User: How does a small helical protein grip a site where charged and polar side chains lie among exposed aromatic rings, across helices, strands and loops? The target is a transcriptional regulator from Streptosporangiales, possibly just one domain of it.

Target sequence: MNLGPLERAIMDVIWDAQKSLLIREIQERLNDGAEKPLAYTTIQTVAERLVRKGLLSRAPERKAFRYGAARSRAEHLTELMLDALAESPDRSPVLSRFAQSVDLDDALRLLDELARRAGRGPAEQPPGWVPPPGQGD

Starting minibinder: SLEERYRENAEAFARYFAENPEAGRELVRRAREAGRDELADALETFVSHVQAGMHDEEMIQKGITEEPEMFEPAYRLFEENGAQ

Computed backbone of the complex, before any changes:
């Protein structure tokens, strides 16, 4: 995980806005109700670092840049999950523990997505499928 | 009005650094030699945006007020060489 607290806060503001923002607009959102307001140049400097990291893109608008997320929040979080998994020399126990820990609705959705990728149908689709009885293996 | 004079100075301030890239580089160098890396990064970013024409004059005015430690040496250099 390579995001500091301010970097995360800026990314969250931009992901939540679902559009590109000027630094002034990011500042307004970060400082809304904040006890210790952040300076414009602090946010600008960090946003430029996020551009160099490939997390933001920028485009000119009159006399300022607009900053937008280079990837959606889902795409970014997926990359983090894959990077974490890739750190393990043996992925089996990590995947097993994840499957045991994930909430049931998410597990069923993931099962459906994996079945679709493998060229099967949704998990509830195969004729004659029955749940294992929990015994015999 | 006072706000208008301050705004006019912010425009001239930005123009000075846009037209004099060596002045910006000198400020960054001084900050790094002083061990002020966060300040140097902020100065480098500000000067880079000013040189690209990407500066919001209202936010420069606000920066002068909000961050005197960053802007004081830059404004002094502008006053010595660009305002007169």
């Amino acid at each position: 995980m390579n995001l500091g607290p301010l970097e995360r806060a800026i990314m969250d503001v931009i992901w939540d806005a679902q559009k590109s923002l000027l630094i002034r607009e990011i500042q307004e959102r970060l400082n809304d109700g904040a006890e210790k307001p952040l300076a414009y140049t602090t946010i600008q400097t960090v946003a430029e670092r996020l551009v160099r990291k490939g997390l933001l893109s920028r485009a000119p608008e009159r006399k300022a840049f607009r900053y937008g997320a280079a990837r959606s929040r889902a795409e970014h979080l997926t990359e983090l999950m894959l990077d974490a998994l890739a750190e393990s020399p043996d992925r089996s126990p990590v995947l097993s523990r994840f499957a045991q820990s994930v909430d049931l609705d998410d597990a069923l959705r993931l099962l459906d997505e994996l079945a679709r990728r493998a060229g099967r149908g949704p998990a509830e689709q195969p004729p004659g499928w029955v749940p294992p009885p929990g015994q015999g293996d | 009005s006072l706000e208008e004079r301050y705004r006019e100075n912010a425009e001239a301030f930005a123009r000075y650094f846009a037209e004099n890239p060596e002045a910006g580089r000198e400020l960054v160098r001084r900050a790094r030699e002083a061990g002020r890396d966060e300040l140097a990064d902020a100065l480098e970013t500000f000067v880079s945006h000013v040189q690209a024409g990407m500066h919001d004059e209202e936010m420069i005015q606000k920066g002068i007020t909000e961050e005197p430690e960053m802007f004081e040496p830059a404004y002094r250099l502008f006053e010595e060489n660009g305002a007169q």

Expert: It has to cover the nonpolar surfaces while giving buried polar groups partners to replace the water they lose. All structures and binding effects here are a prediction model's estimates, not measurements. Each design is compared with the incumbent, the best so far.

User: Would H49I be a predicted gain or a loss for binding?

Expert: A loss. Binder His49, in helix 3, hydrogen-bonds to target Gln44 and Glu48 and rests against Phe65. With isoleucine, no reliable pose emerges. Its branched hydrocarbon cannot make those bonds, which may explain the decline.

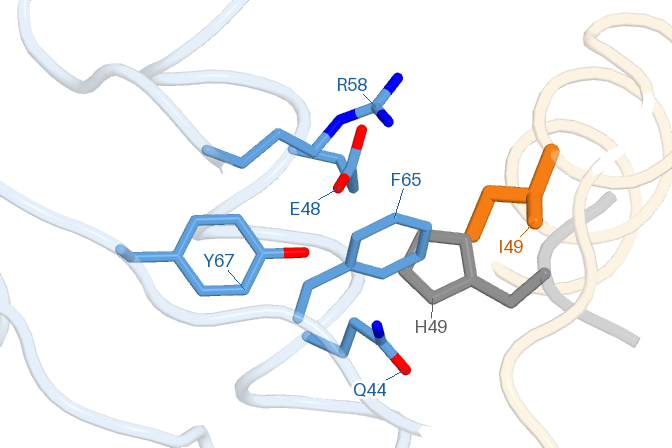
H49I near target Gln44, Glu48 and Phe65, with the old side chain gray, the new one orange and target residues blue. In every panel, a dashed line is a polar contact in that particular model; the text follows the consensus of the predictions, so the two can differ.

User: Choose one label for the expected effect of E66L: beneficial, detrimental, or neutral.

Expert: Detrimental, strongly so. Binder Glu66, in helix 4, only grazes target Gln27, Ala39 and Tyr40, yet leucine leaves the placement uncertain. Such light contacts do not explain so large an effect.

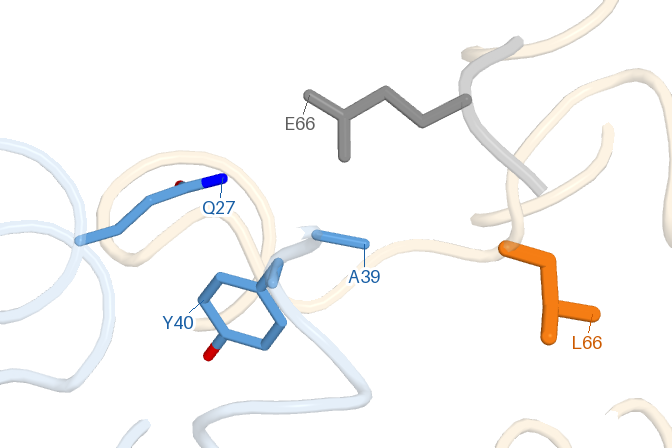
E66L overlaid on the incumbent's pose, beside target Gln27, Ala39 and Tyr40.

User: Up, down, or flat: predicted binding after G53H with M54Q?

Expert: Far down. In the binder's loop after helix 3, Gly53 brushes target Arg62 and Lys63, while Met54 nestles against Pro60, Lys63, Ala64 and Phe65. The new design has no dependable pose. Losing glycine's flexibility or putting an amide on that largely nonpolar patch could each be responsible.

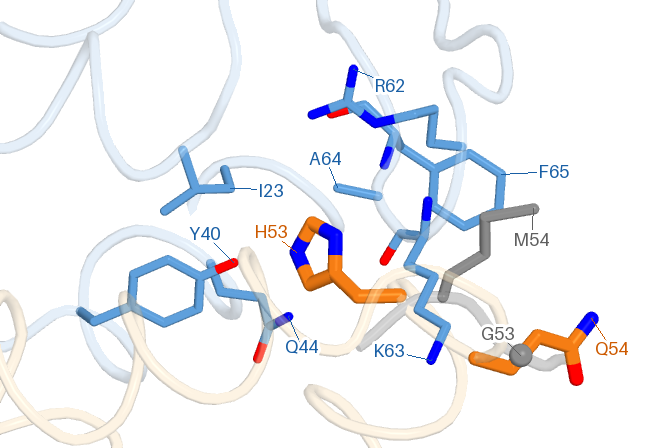
G53H and M54Q overlaid on the incumbent's pose, near target Arg62, Lys63, Ala64 and Phe65.

User: Is E66K a gain or a loss in the predictions?

Expert: A large loss. Reversing the charge of binder Glu66, beside target Gln27 and Tyr40, again leaves the docking unresolved. Since leucine also does badly, the carboxylate itself probably matters.

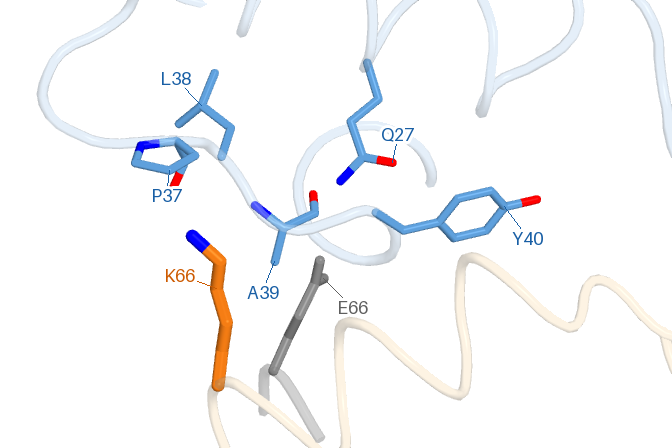
E66K overlaid on the incumbent's pose, near target Gln27, Ala39 and Tyr40.

User: Which predicted label fits H49K: beneficial, detrimental, or neutral?

Expert: Very detrimental. Lysine could in principle pair with target Glu48, but no convincing complex forms. A flexible amine seems a poor substitute for the binder's histidine ring, which combines hydrogen bonding with a flat face for target Phe65.

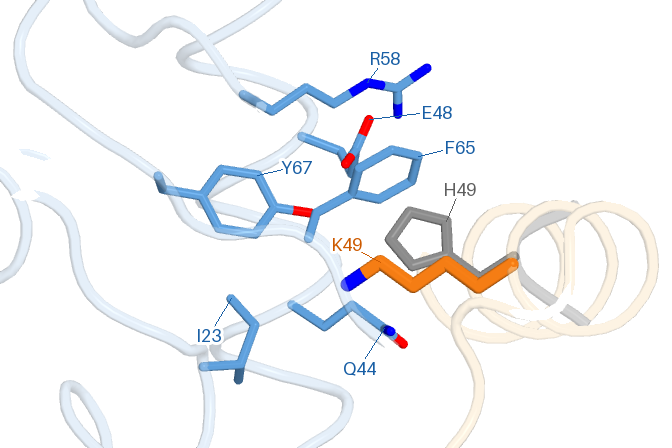
H49K overlaid on the incumbent's pose, among target Gln44, Glu48, Phe65 and Tyr67.

User: Up, down, or flat: modelled binding after T45Y?

Expert: Sharply down. Binder Thr45, a helical turn from His49, fits against target Gln44 and Glu48. With tyrosine, the model cannot settle on a pose. The ring is plausibly too bulky where the two helices meet.

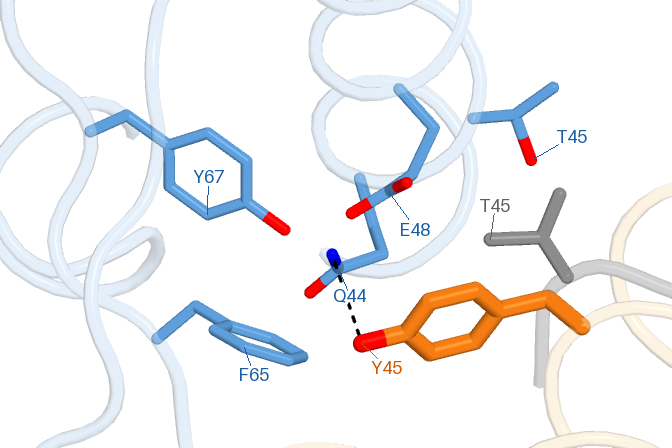
T45Y beside target Gln44, Thr45 and Glu48.

User: Should we expect a gain or a loss from M70K?

Expert: A heavy loss. Binder Met70, in helix 5, leans on target Thr41, and the lysine design lacks a trustworthy pose. Methionine can cover threonine's methyl group cheaply, whereas lysine would probably have to shed water from its charge.

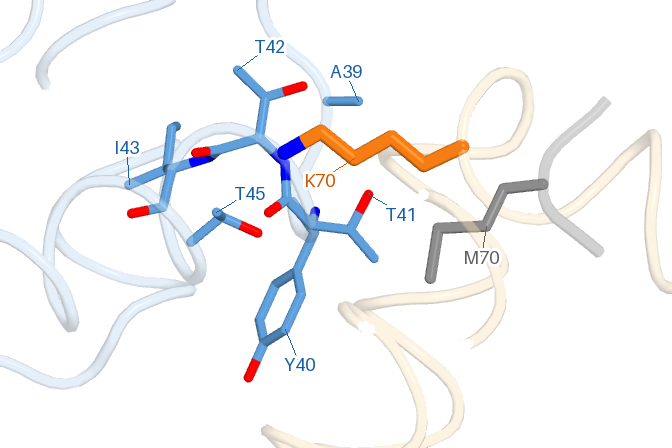
M70K overlaid on the incumbent's pose, near target Ala39, Tyr40 and Thr41.

User: Beneficial, detrimental, or neutral: what is the forecast for M54W?

Expert: Severely detrimental. Tryptophan keeps the position hydrophobic, but the binder no longer docks reliably. The patch that Met54 covers, target Pro60, Lys63, Ala64 and Phe65, may need a pliable chain more than a broad, rigid ring.

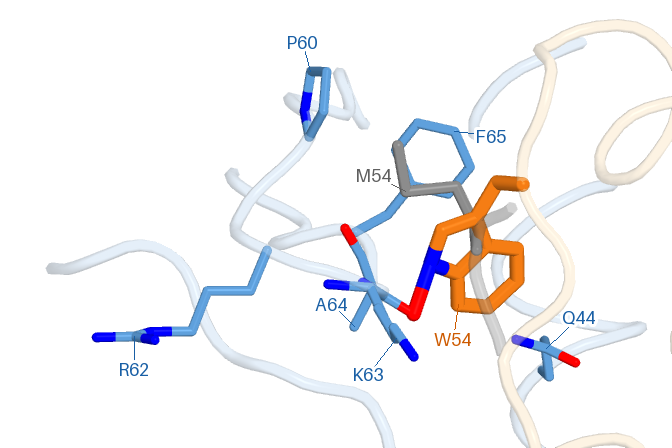
M54W near target Pro60, Lys63, Ala64 and Phe65.

User: Is computed binding up, down, or flat after S48E?

Expert: Up. Neither serine nor glutamate at this position in binder helix 3 makes a lasting contact with the target, so contacts offer no explanation. Glutamate generally favors helices more than serine does and may steady the segment carrying Thr45 and His49. This design becomes the incumbent.

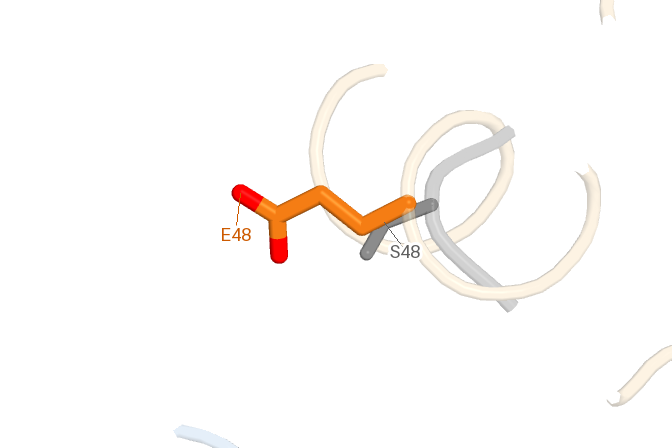
S48E, with no target residue near enough to be drawn.

User: Would G63H with E67T be a predicted gain or a loss?

Expert: A gain. Binder Gly63, in helix 4, hardly reaches target Thr41, whereas histidine presses against it and hydrogen-bonds to Gln44. In the following loop, binder Glu67 lies against target Ala39 and Thr41, while threonine holds no persistent contact. Filling the space beside glycine is an appealing explanation, but neither change is tried alone. Both carry forward.

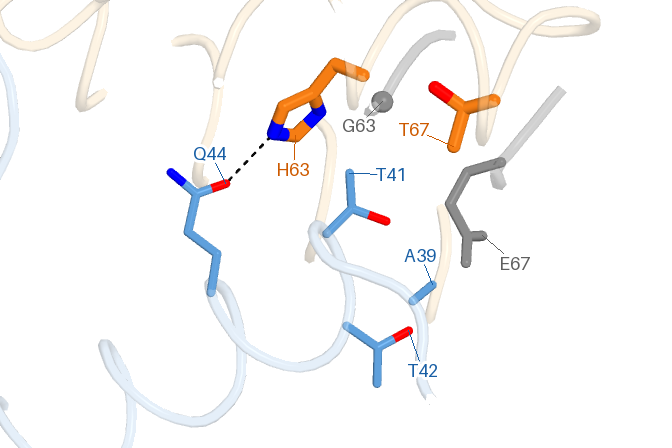
G63H and E67T near target Ala39, Thr41 and Gln44.

User: Choose a predicted label for H49M: beneficial, detrimental, or neutral.

Expert: Highly detrimental. In this incumbent, binder His49 hydrogen-bonds to target Glu48 and Tyr67. Methionine preserves the packing on Glu48 and Phe65 but loses both bonds. Together with isoleucine and lysine, it suggests that neither packing nor a positive charge can replace a polar ring.

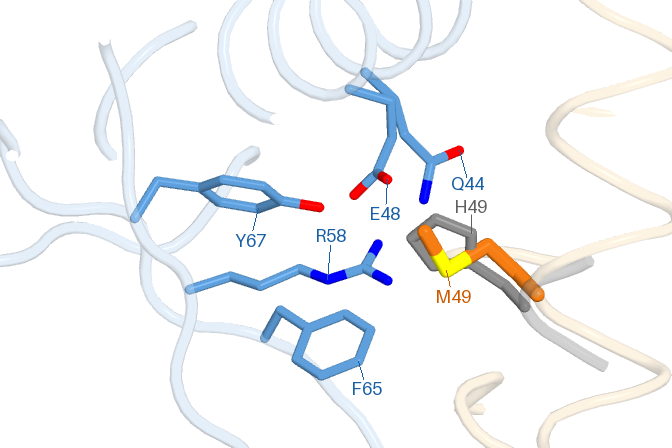
H49M among target Glu48, Phe65 and Tyr67.

User: Up, down, or flat: expected binding after M54Y with K62E?

Expert: Well down. Tyrosine replaces binder Met54 on the patch around target Phe65, and glutamate replaces Lys62, which lies along target Tyr40 from helix 4. No firm pose results, and this pair alone cannot show which change is to blame.

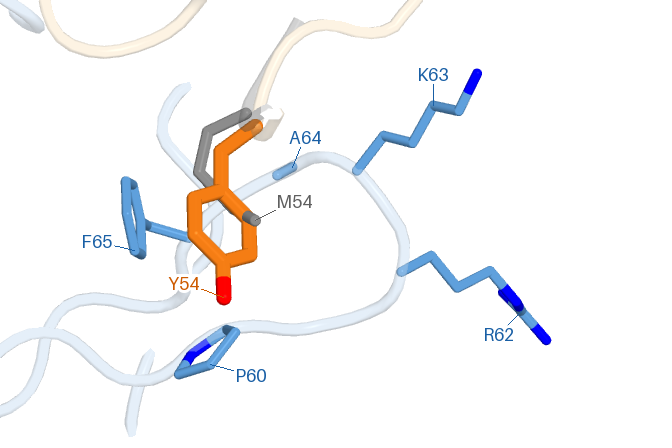
M54Y near target Pro60, Lys63, Ala64 and Phe65.

User: And is M54Y by itself a modelled gain or a loss?

Expert: A large loss, so K62E is not needed for a steep drop. Binder Tyr54 still touches target Pro60, Lys63, Ala64 and Phe65, just as methionine does. The list of neighbors does not explain the result; presumably the ring fits them less well.

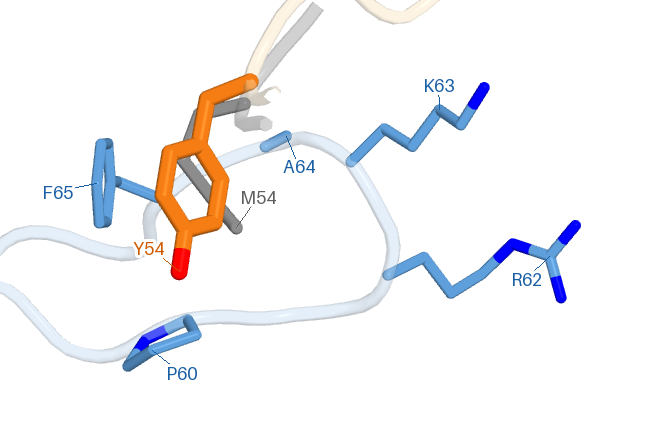
M54Y alone, against target Pro60, Lys63, Ala64 and Phe65.

User: What label do the predictions give M54S with E58D: beneficial, detrimental, or neutral?

Expert: Markedly detrimental. Binder Ser54 keeps target Ala64 and Phe65 but loses Pro60 and Lys63. In helix 4, Asp58 retains Glu58's salt bridge to target Arg24 without packing against it. Binder Phe71 picks up a contact with target Thr41, evidently too little to compensate. Both shortened side chains give up contact, so either could contribute.

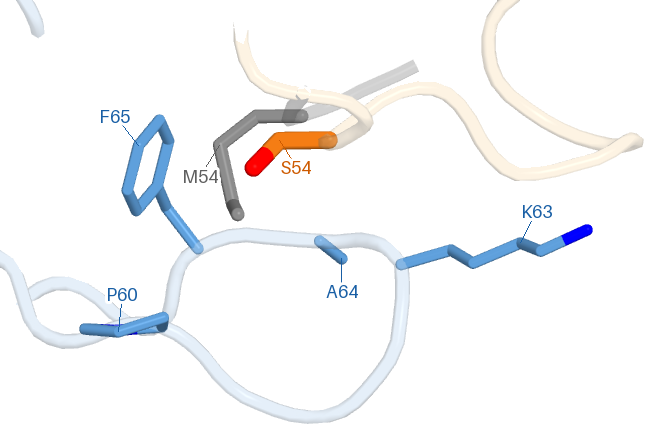
M54S near target Pro60, Lys63, Ala64 and Phe65.

User: Up, down, or flat: predicted binding after E58R?

Expert: Steeply down. Binder Glu58 forms a salt bridge with target Arg24, and arginine leaves no credible pose. Turning an attractive pair into two neighboring positive charges is the likely cause.

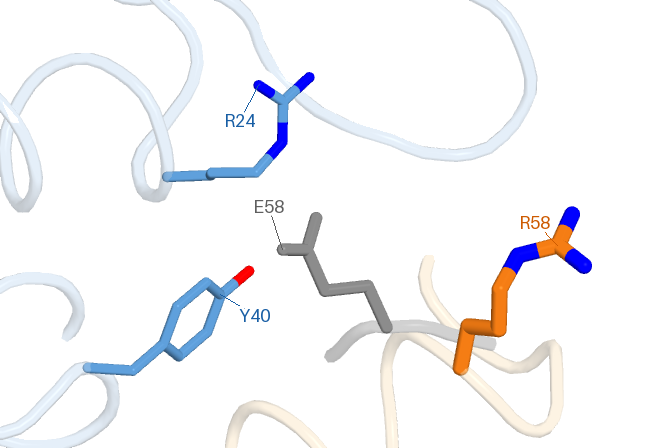
E58R overlaid on the incumbent's pose, beside target Arg24 and Tyr40.

User: Would D56T be a computed gain or a loss?

Expert: A gain. Binder Asp56, in the loop before helix 4, touches target Lys63 and shares a backbone hydrogen bond with it. Threonine keeps the packing, though that bond is no longer seen. The contacts do not account for the improvement, but a branched side chain might help shape the loop. This becomes the incumbent.

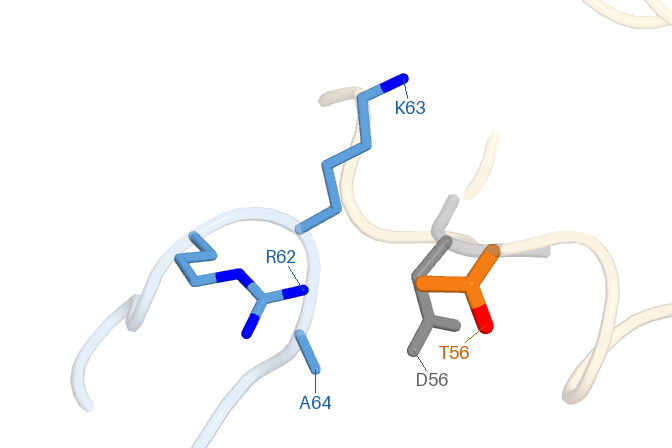
D56T beside target Arg62, Lys63 and Ala64.

User: Choose one label for the predicted effect of Y16F with M59S: beneficial, detrimental, or neutral.

Expert: Strongly detrimental. Binder Tyr16, in helix 1, has no regular target contact, while Met59, in helix 4, sits against target Tyr40. The changed binder finds no secure placement. Serine probably leaves that ring uncovered, although losing Tyr16's hydroxyl could also disturb the binder's fold.

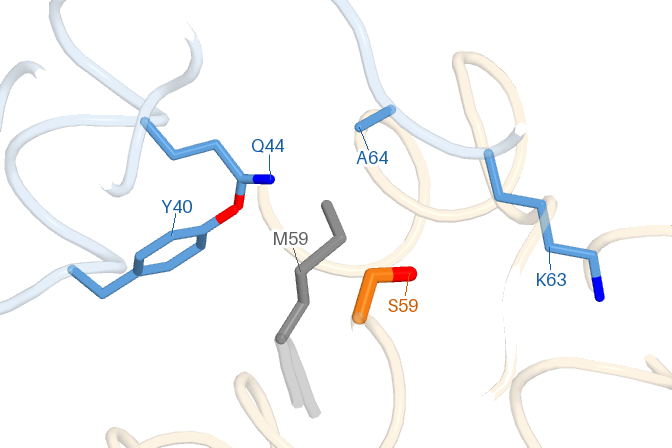
M59S overlaid on the incumbent's pose, near target Tyr40 and Gln44.

User: Which design is best overall, and what does this target want?

Expert: The best carries S48E, D56T, G63H and E67T. It is predicted to bind far better than the start, with a confidently modelled interface.

Final sequence: SLEERYRENAEAFARYFAENPEAGRELVRRAREAGRDELADALETFVEHVQAGMHTEEMIQKHITETPEMFEPAYRLFEENGAQ

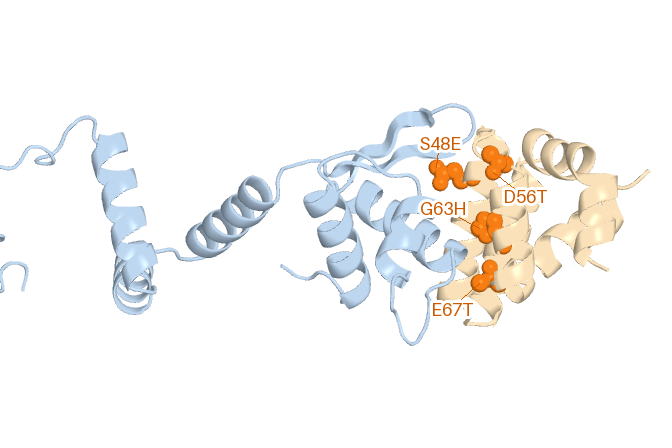
The whole final complex, with the target pale blue, the binder pale orange and side chains that differ from the start as orange spheres.

On binder helix 3, the predictions favor compact Thr45 and the polar ring of His49 facing target Gln44, Glu48 and Phe65. Binder Asp41 adds a salt bridge to target Arg49, and Glu48 is favored despite ending up near the target's own Glu48. In the next loop, flexible Met54 suits the patch from target Pro60 to Phe65, while binder His55 bonds backbone to backbone with target Lys63 and Thr56 rests against it.

Further along, they favor an acid at binder position 58 opposite target Arg24, and Glu66, which in the final model hydrogen-bonds to target Gln27 and the backbone of Tyr40. Binder Met59 and Lys62 cover Tyr40, though neither is changed alone. Target Thr41 takes nonpolar contact from binder Met70 and hydrogen bonds from the jointly introduced His63 and Thr67.

The predictions argue against large rings at binder positions 45 and 54, positive charges at 58, 66 and 70, and trading His49 or Glu66 for a nonpolar side chain.